The target is a Roadblock/LAMTOR2 domain-containing protein: MSTALDLITRVRGVRGAMLVSADDGIVIAEQLMEGIKGGAVAALAASLAGRLRRAMEAAGTGTSVFWHLQAEQGALLVVPDGNSSVAGGGGILVVAVAEPDVNIGLVRLELLRVAETVV

The starting binder is a nanobody, numbered sequentially along its chain: QVQLVESGGGLVQAGDSLRLSCAASGRKVVANSVGWFRQAPGKERERVASIELLTGRLDYADSVKGRFTISRDNAKRTLYLQMNTLKPEDTAVYYCAANAVTGTTYWGQGTQVTVSS

Backbone model:
Amino acid sequence: MSTALDLITRVRGVRGAMLVSADDGIVIAEQLMEGIKGGAVAALAASLAGRLRRAMEAAGTGTSVFWHLQAEQGALLVVPDGNSSVAGGGGILVVAVAEPDVNIGLVRLELLRVAETVV
Amino acid sequence: QVQLVESGGGLVQAGDSLRLSCAASGRKVVANSVGWFRQAPGKERERVASIELLTGRLDYADSVKGRFTISRDNAKRTLYLQMNTLKPEDTAVYYCAANAVTGTTYWGQGTQVTVSS
């Protein structure tokens, strides 16, 4: 597992990576720089993922496949596990916390690679 | 609470083909590998084919190389084993398995494959 998260954390500008249970916000695995409160990030990511899933379903656009929140001092990037078209299925979130100027496309690609380990 | 259910087994003649399916349902898990195992009467369970999920690397037992192909459809949460040129020696109960990063291995109930000569 540490090898999988290494793919994400080796990207320039990534401060941390996590695997999070979407149903309950529990941290499955993490590699975080000092100062990042992994439990709080995980709980928030799970809550947001649930709300985003419901909103996307209501809009008829399908399930979310990647989302990115940009702030002044950082970014949060999340790939929900695989192509989860089944409503209500428990999922895994692949999460990165990054510098505001990180290469978003590269982080997304590595998050997707790690998402392939979800069964 | 992930559940694995195999299907597609049956009785066939030597030389025939079968495709096994393993459907995952319930809670998703993070796995190192997924694969197919088999157990013939009076023998130990043996690995048939597996996928290392991070790399996509495929691994096959020598006895099935060139005849069996493992694949998966992540969107359907389904693992497949295409078994070509079946031999009586392939007769076994086939199990799918997921080796979770937590150390737990999840197993299906198995599906019987019987190859008559």
């Amino acid at each position: 597992m540490s090898t999988a998260l290494d793919l994400i954390t080796r990207v320039r500008g990534v401060r941390g990576a996590m695997l999070v249970s979407a149903d309950d916000g529990i941290v499955i695995a993490e590699q975080l720089m000092e100062g990042i409160k992994g439990g709080a990030v995980a709980a928030l990511a799970a809550s947001l993922a649930g709300r985003l899933r419901r909103a996307m379903e209501a809009a008829g656009t399908g399930t979310s496949v990647f989302w990115h929140l940009q702030a002044e001092q950082g970014a949060l990037l999340v790939v929900p596990d695989g192509n989860s078209s089944v409503a209500g299925g428990g999922g895994i979130l692949v999460v990165a916390v990054a510098e505001p100027d990180v290469n978003i496309g590269l982080v997304r690609l590595e998050l997707l690679r790690v998402a392939e380990t979800v069964v | 609470q992930v559940q694995l259910v195999e299907s597609g087994g049956g009785l066939v003649q030597a030389g025939d083909s079968l495709r096994l399916s393993c459907a995952a349902s319930g809670r998703k898990v993070v796995a190192n590998s997924v694969g197919w195992f088999r157990q013939a009467p009076g023998k130990e369970r043996e690995r048939v084919a597996s996928i290392e999920l991070l790399t996509g690397r495929l691994d096959y037992a020598d006895s099935v190389k060139g005849r069996f192909t493992i694949s998966r459809d992540n969107a359907k949460r389904t693992l497949y084993l295409q078994m070509n040129t079946l031999k009586p020696e392939d007769t076994a109960v086939y199990y799918c398995a997921a080796n979770a990063v937590t150390g737990t291995t999840y197993w299906g109930q198995g599906t019987q494959v019987t190859v008559s000569s």

All structures and binding effects described here come from computation, and none has been measured in an experiment.

What happens when the binder takes R27->K in CDR1 and L53->H in CDR2? Computed binding goes down. R27 only grazes target S21, whereas lysine hydrogen-bonds to it and forms a salt bridge with target D24. H53 keeps leucine's packing on target T117 and adds a hydrogen bond to its backbone. The added contacts do not explain the loss, and the starting design remains the baseline.

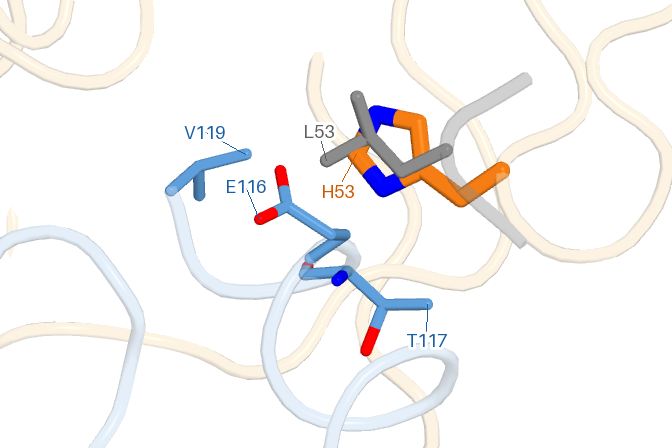
L53->H beside target E116, T117 and V119, with the old side chain gray, the new one orange and target residues blue. In every panel, a dashed line is a polar contact in that particular model; the text follows the consensus of the predictions, so the two can differ.

How does the binder fare with K28->T in CDR1 and L53->G? Predicted binding is greatly reduced, and the variant has no reliable pose. In the baseline, K28 forms a salt bridge with target D81, hydrogen-bonds to S84 and lies against G90, G91 and V118. Threonine lacks that charge and reach, while glycine leaves no side chain to cover target T117. Either loss could matter.

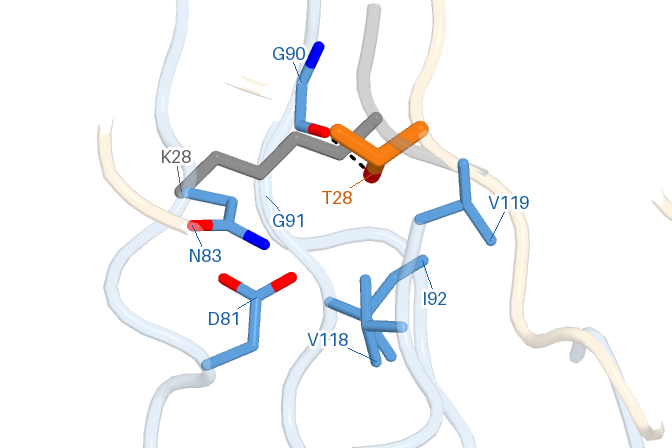
K28->T near target D81, G90, G91 and V118.

What do V29->I in CDR1 and G56->N in CDR2 do? The variant is predicted to bind more tightly and becomes the baseline. Position 29 keeps its backbone hydrogen bond with V119, the target's last residue, and the larger isoleucine now packs against that valine too. Position 56 makes no lasting contact before or after. The added nonpolar contact is a plausible cause, though the changes are not tested separately.

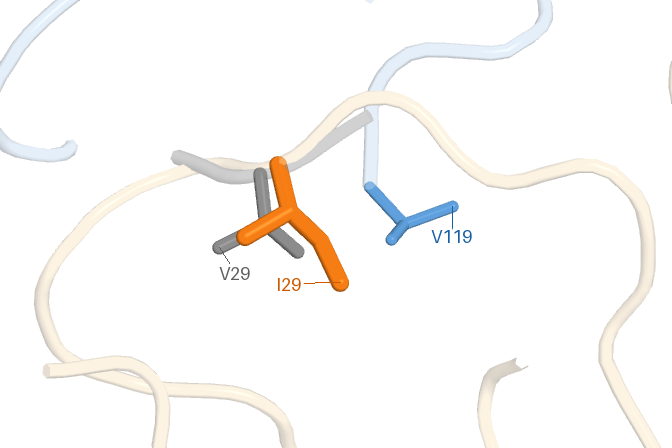
V29->I beside target V119.

What if the binder's V34->Y and L53->Y put tyrosines in CDR1 and CDR2? Computed binding goes down. V34 only brushes target V119, but both tyrosines rest on it, and Y53 retains the contact with target T117. Two rings may crowd this chain end despite making more contact.

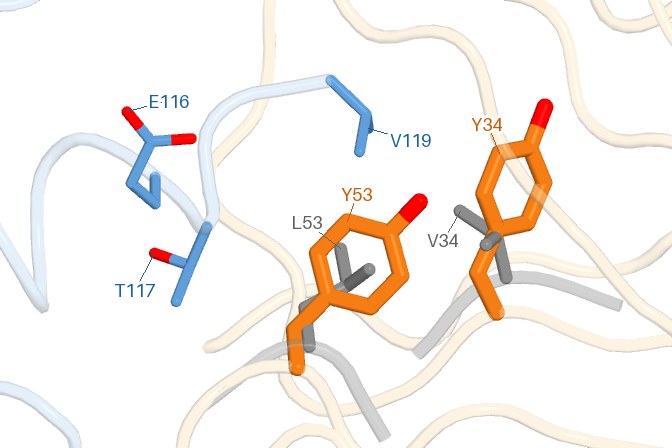
L53->Y and V34->Y near target E116, T117 and V119.

How do K28->F and A31->H affect CDR1? Predicted binding is sharply reduced, and the binder cannot be placed with confidence. Phenylalanine cannot replace lysine's salt bridge with target D81. A31 lies against target V119 and makes a backbone hydrogen bond with T117, so a ring there may be hard to accommodate.

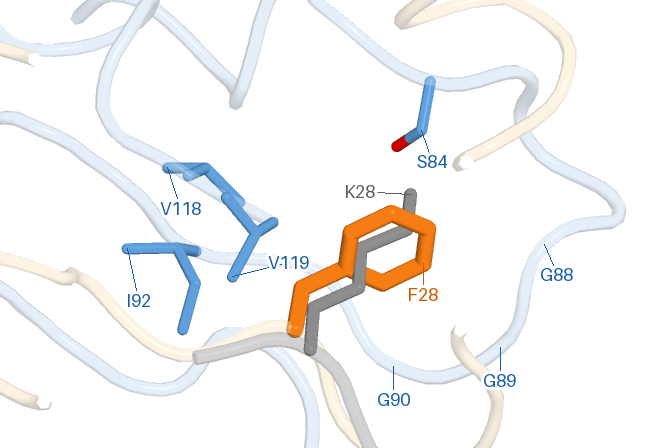
K28->F, laid onto the earlier design's pose, near target S84, G90, I92 and V118.

What comes of N32->P in CDR1 with L53->I? Predicted binding is essentially unchanged, so the baseline stays. N32 has no steady contact, and proline only skims target T117. I53 preserves the packing on T117 and extends it to target E116, while binder A31 loses its contact with V119. A similar aliphatic side chain seems acceptable at 53.

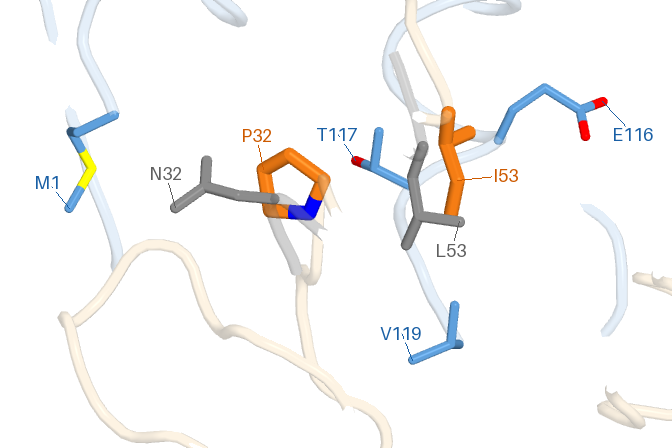
L53->I and N32->P near target M1, E116, T117 and V119.

What is the effect of G26->R in CDR1 and T102->F in CDR3? Computed binding drops steeply, with no dependable pose. G26 has no steady contact and T102 only grazes target I28, so lost contacts offer little explanation. Both replacements are much larger, and removing glycine may also restrict the shape of CDR1.

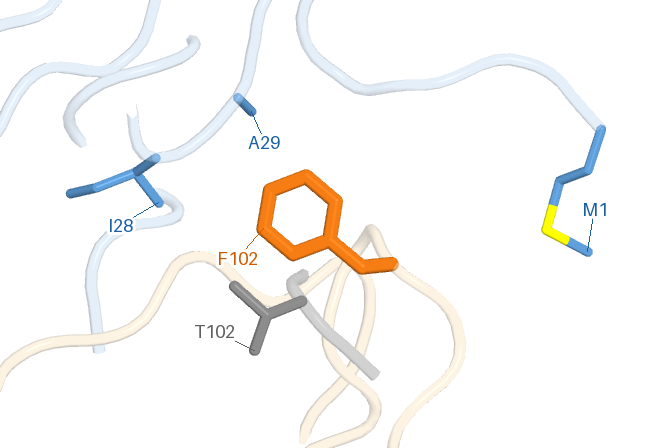
T102->F near target M1, I28 and A29.

Does binding shift with the binder's I29->M and L53->I? The variant is predicted to bind more weakly. M29 keeps both interactions with target V119, and I53 still covers T117. Binder V30 gains contact with T117, but framework N74 loses its hydrogen bond to target E116. Since I53 appeared harmless alongside P32, the flexible methionine is the likelier cause.

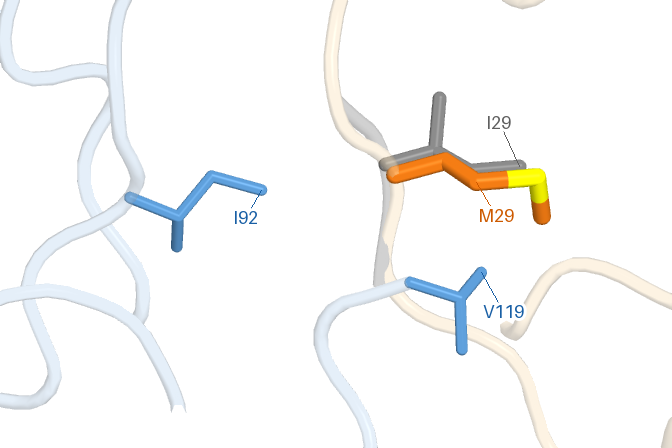
I29->M near target I92 and V119.

And with I29->L plus L54->R in CDR2? Predicted binding is heavily reduced. L29 preserves the interactions with target V119. Binder L54 nestles among target A4, L7 and T117, all in helices, whereas arginine reaches only L7. Again V30 gains T117 and N74 loses its bond to E116. A charged side chain probably suits this largely nonpolar patch poorly, although L29 may contribute.

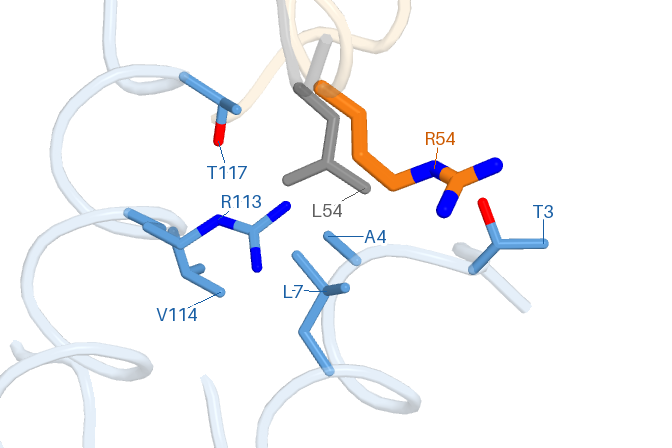
L54->R near target T3, A4, L7, R113 and T117.

Where do K28->L and A31->P leave the binder? Computed binding goes down. L28 trades the salt bridge with target D81 for packing on S84, G91 and I92, keeping V118. P31 still touches target V119 but, having no amide hydrogen, loses the backbone bond with T117. Framework R72 and N74 also lose their hydrogen bonds to target E116. The new packing, including binder T102 on target I28, apparently cannot repay these polar losses.

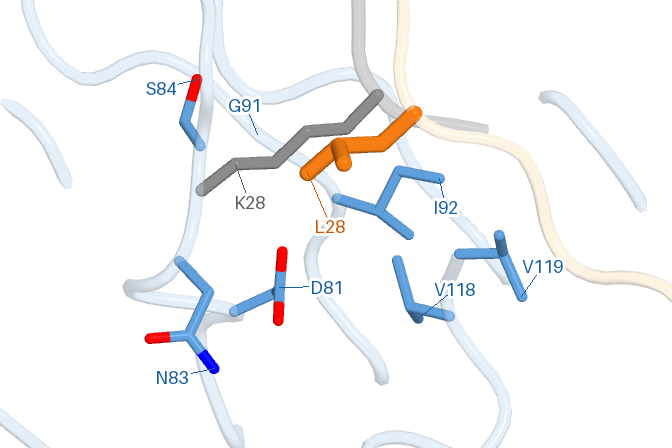
K28->L near target D81, S84, G91, I92 and V118.

What follows from the binder's I29->Y and N32->L? The variant is predicted to bind far more weakly. Y29 retains the packing and backbone bond with target V119, and position 32 has no steady contact as either residue. The contacts leave this drop unexplained.

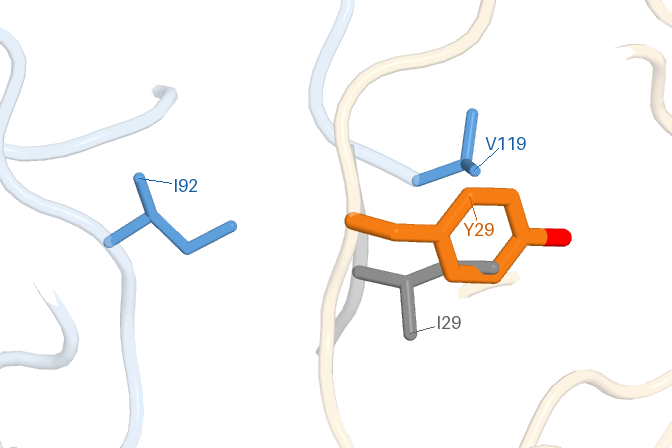
I29->Y near target I92 and V119.

How about I29->V with N32->D at the same positions? Computed binding stays about level, and the baseline is kept. V29 holds the backbone bond with target V119, but it and binder A31 stop packing there, while D32 just grazes target M1. Isoleucine's extra contact thus seems dispensable in this combination.

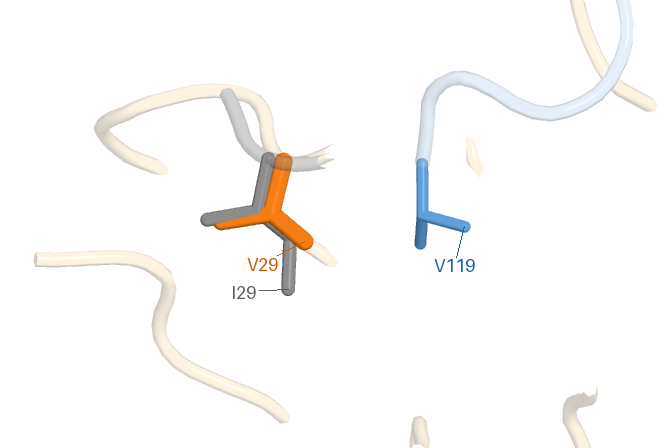
I29->V beside target V119.

What happens with K28->S and A31->V in the binder? Predicted binding is improved, and both changes enter the baseline. S28 gives up the salt bridge but hydrogen-bonds to target D81 and N83, pairs its backbone with G90, and sits against G91 and I92. V31 keeps alanine's interactions with target T117 and V119. The backbone of binder G26 now bonds to N83 and R27 settles on G90, although I29 stops packing on V119 and V30 on I92. Serine may let CDR1 lie closer to the target's glycine-rich loop.

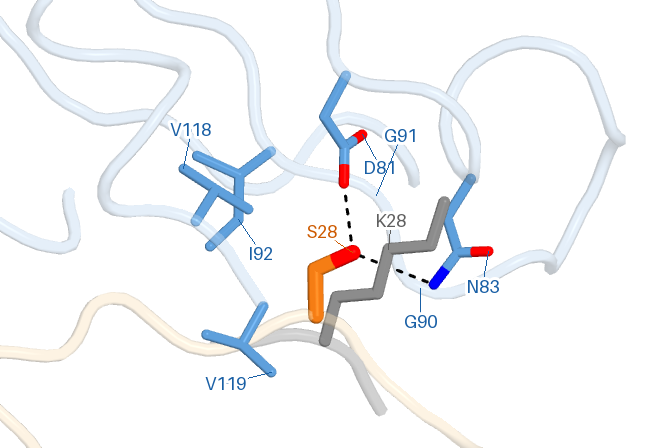
K28->S near target D81, N83, G90, G91 and I92.

What do V101->I and T102->D do in CDR3? Computed binding goes up, and this variant becomes the baseline. I101 rests on target M1 as valine did, and position 102 has no lasting contact either way. Binder V30 regains target I92. Better nonpolar packing may be responsible, but neither change can be credited alone.

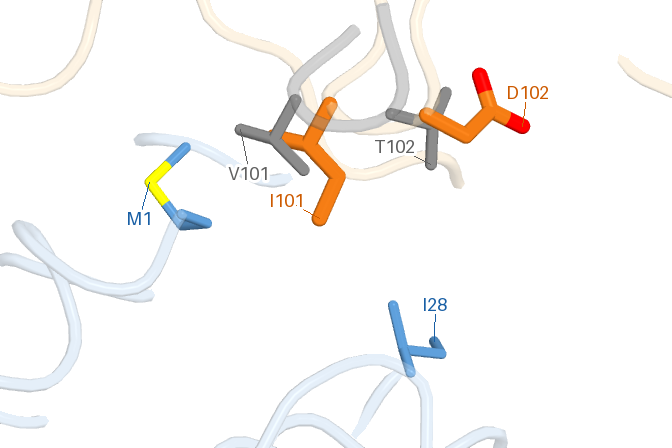
V101->I and T102->D near target M1 and I28.

What if S28->K and I29->V restore two of the binder's starting residues? Predicted binding is greatly reduced. Lysine recovers the salt bridge with target D81 and contact with V118, but serine's hydrogen bonds disappear, along with the contacts of binder G26 and R27. V29 keeps the backbone bond with target V119. As valine was tolerated there earlier, the result suggests that serine's network is worth more than the salt bridge.

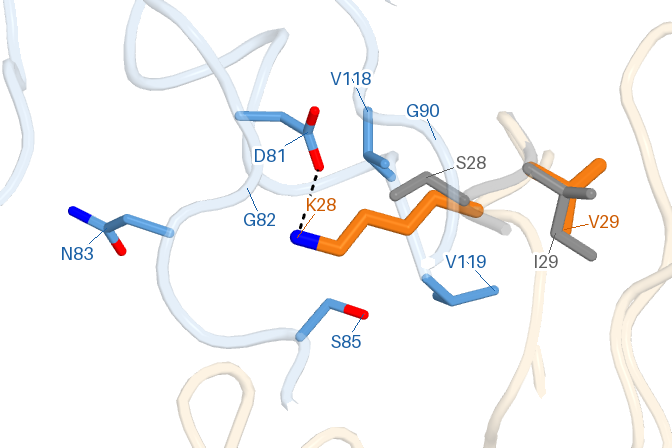
S28->K and I29->V near target D81, N83, G90, V118 and V119.

How does the binder respond to R27->T and I29->S? It is predicted to bind more weakly. T27 still lies on target G90, and S29 keeps the backbone bond with target V119. With the contacts preserved, the cause is unclear, though a small polar residue may be a poorer neighbor for that valine.

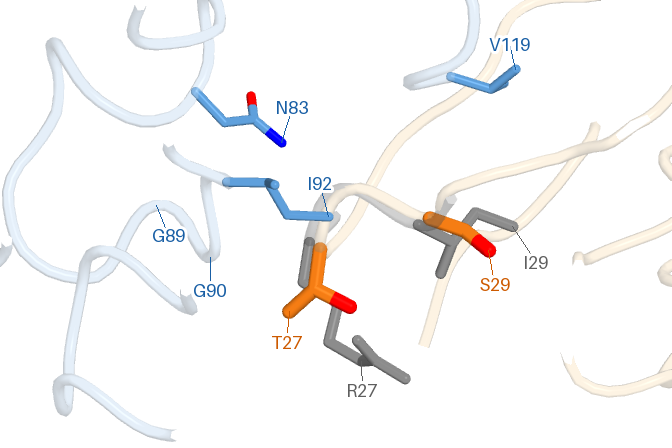
R27->T and I29->S near target N83, G90, I92 and V119.

What results from G26->P and N32->L in CDR1? Computed binding falls a long way, and no trustworthy pose emerges. The backbone of G26 bonds to target N83, an arrangement that rigid proline may prevent. N32 only brushes target M1, but leucine here also accompanied an earlier large drop, so either change could be responsible.

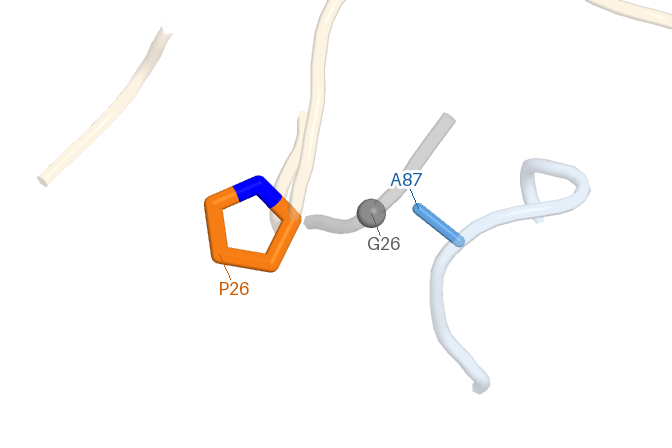
G26->P near target A87.

What about the binder's S28->Y and V31->W? The variant is predicted to bind much more weakly, and its placement is uncertain. These large rings replace compact residues that hold the backbone against target G90 and T117. They probably lack room, which would also fit the earlier result with F28 and H31.

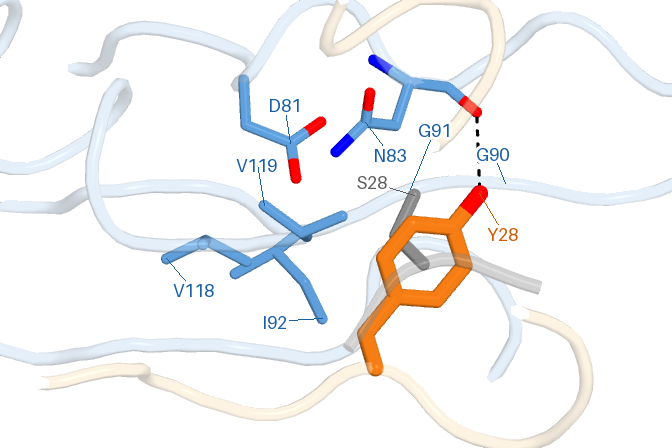
S28->Y near target D81, N83, G90, G91 and I92.

The best design overall carries K28->S, V29->I, A31->V, G56->N, V101->I and T102->D. It is predicted to bind far more tightly than the start, with a confidently modelled interface.

Its sequence is: QVQLVESGGGLVQAGDSLRLSCAASGRSIVVNSVGWFRQAPGKERERVASIELLTNRLDYADSVKGRFTISRDNAKRTLYLQMNTLKPEDTAVYYCAANAIDGTTYWGQGTQVTVSS

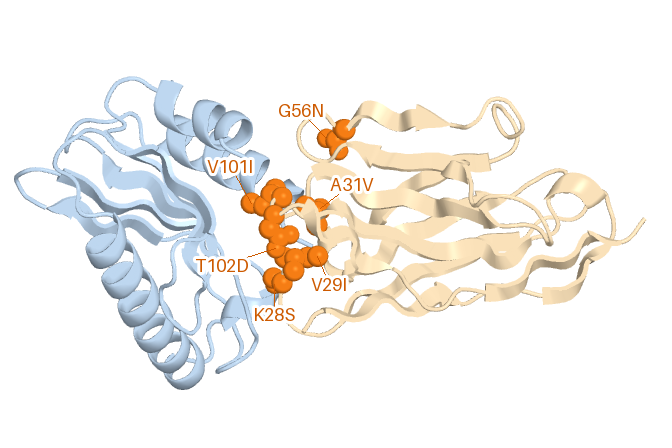
The whole final complex, with the target pale blue, the binder pale orange and side chains that differ from the start as orange spheres.

Against this target, the predictions favor a CDR1 that lies close enough to form backbone hydrogen bonds: binder 26 to target N83, 28 with G90, 29 with V119 and 31 with T117. The preferred residues are glycine at 26, serine at 28 to engage target D81 and N83, isoleucine or possibly valine at 29, and a compact valine or alanine at 31.

Around this core, they favor aliphatic side chains: binder V30 on target M1, L19 and I92; leucine or isoleucine at 53 on T117; L54 on T3, A4, L7 and T117; and I101 on M1. Framework arginines add polar anchors, R72 to target E116 and R77 to the backbone of V119.

The predictions disfavor variants with rings at binder 28, 29 or 31, arginine at 54, leucine at 32, or a replacement for G26, although each was seen only alongside another change. Extra contacts alone do not reliably improve computed binding.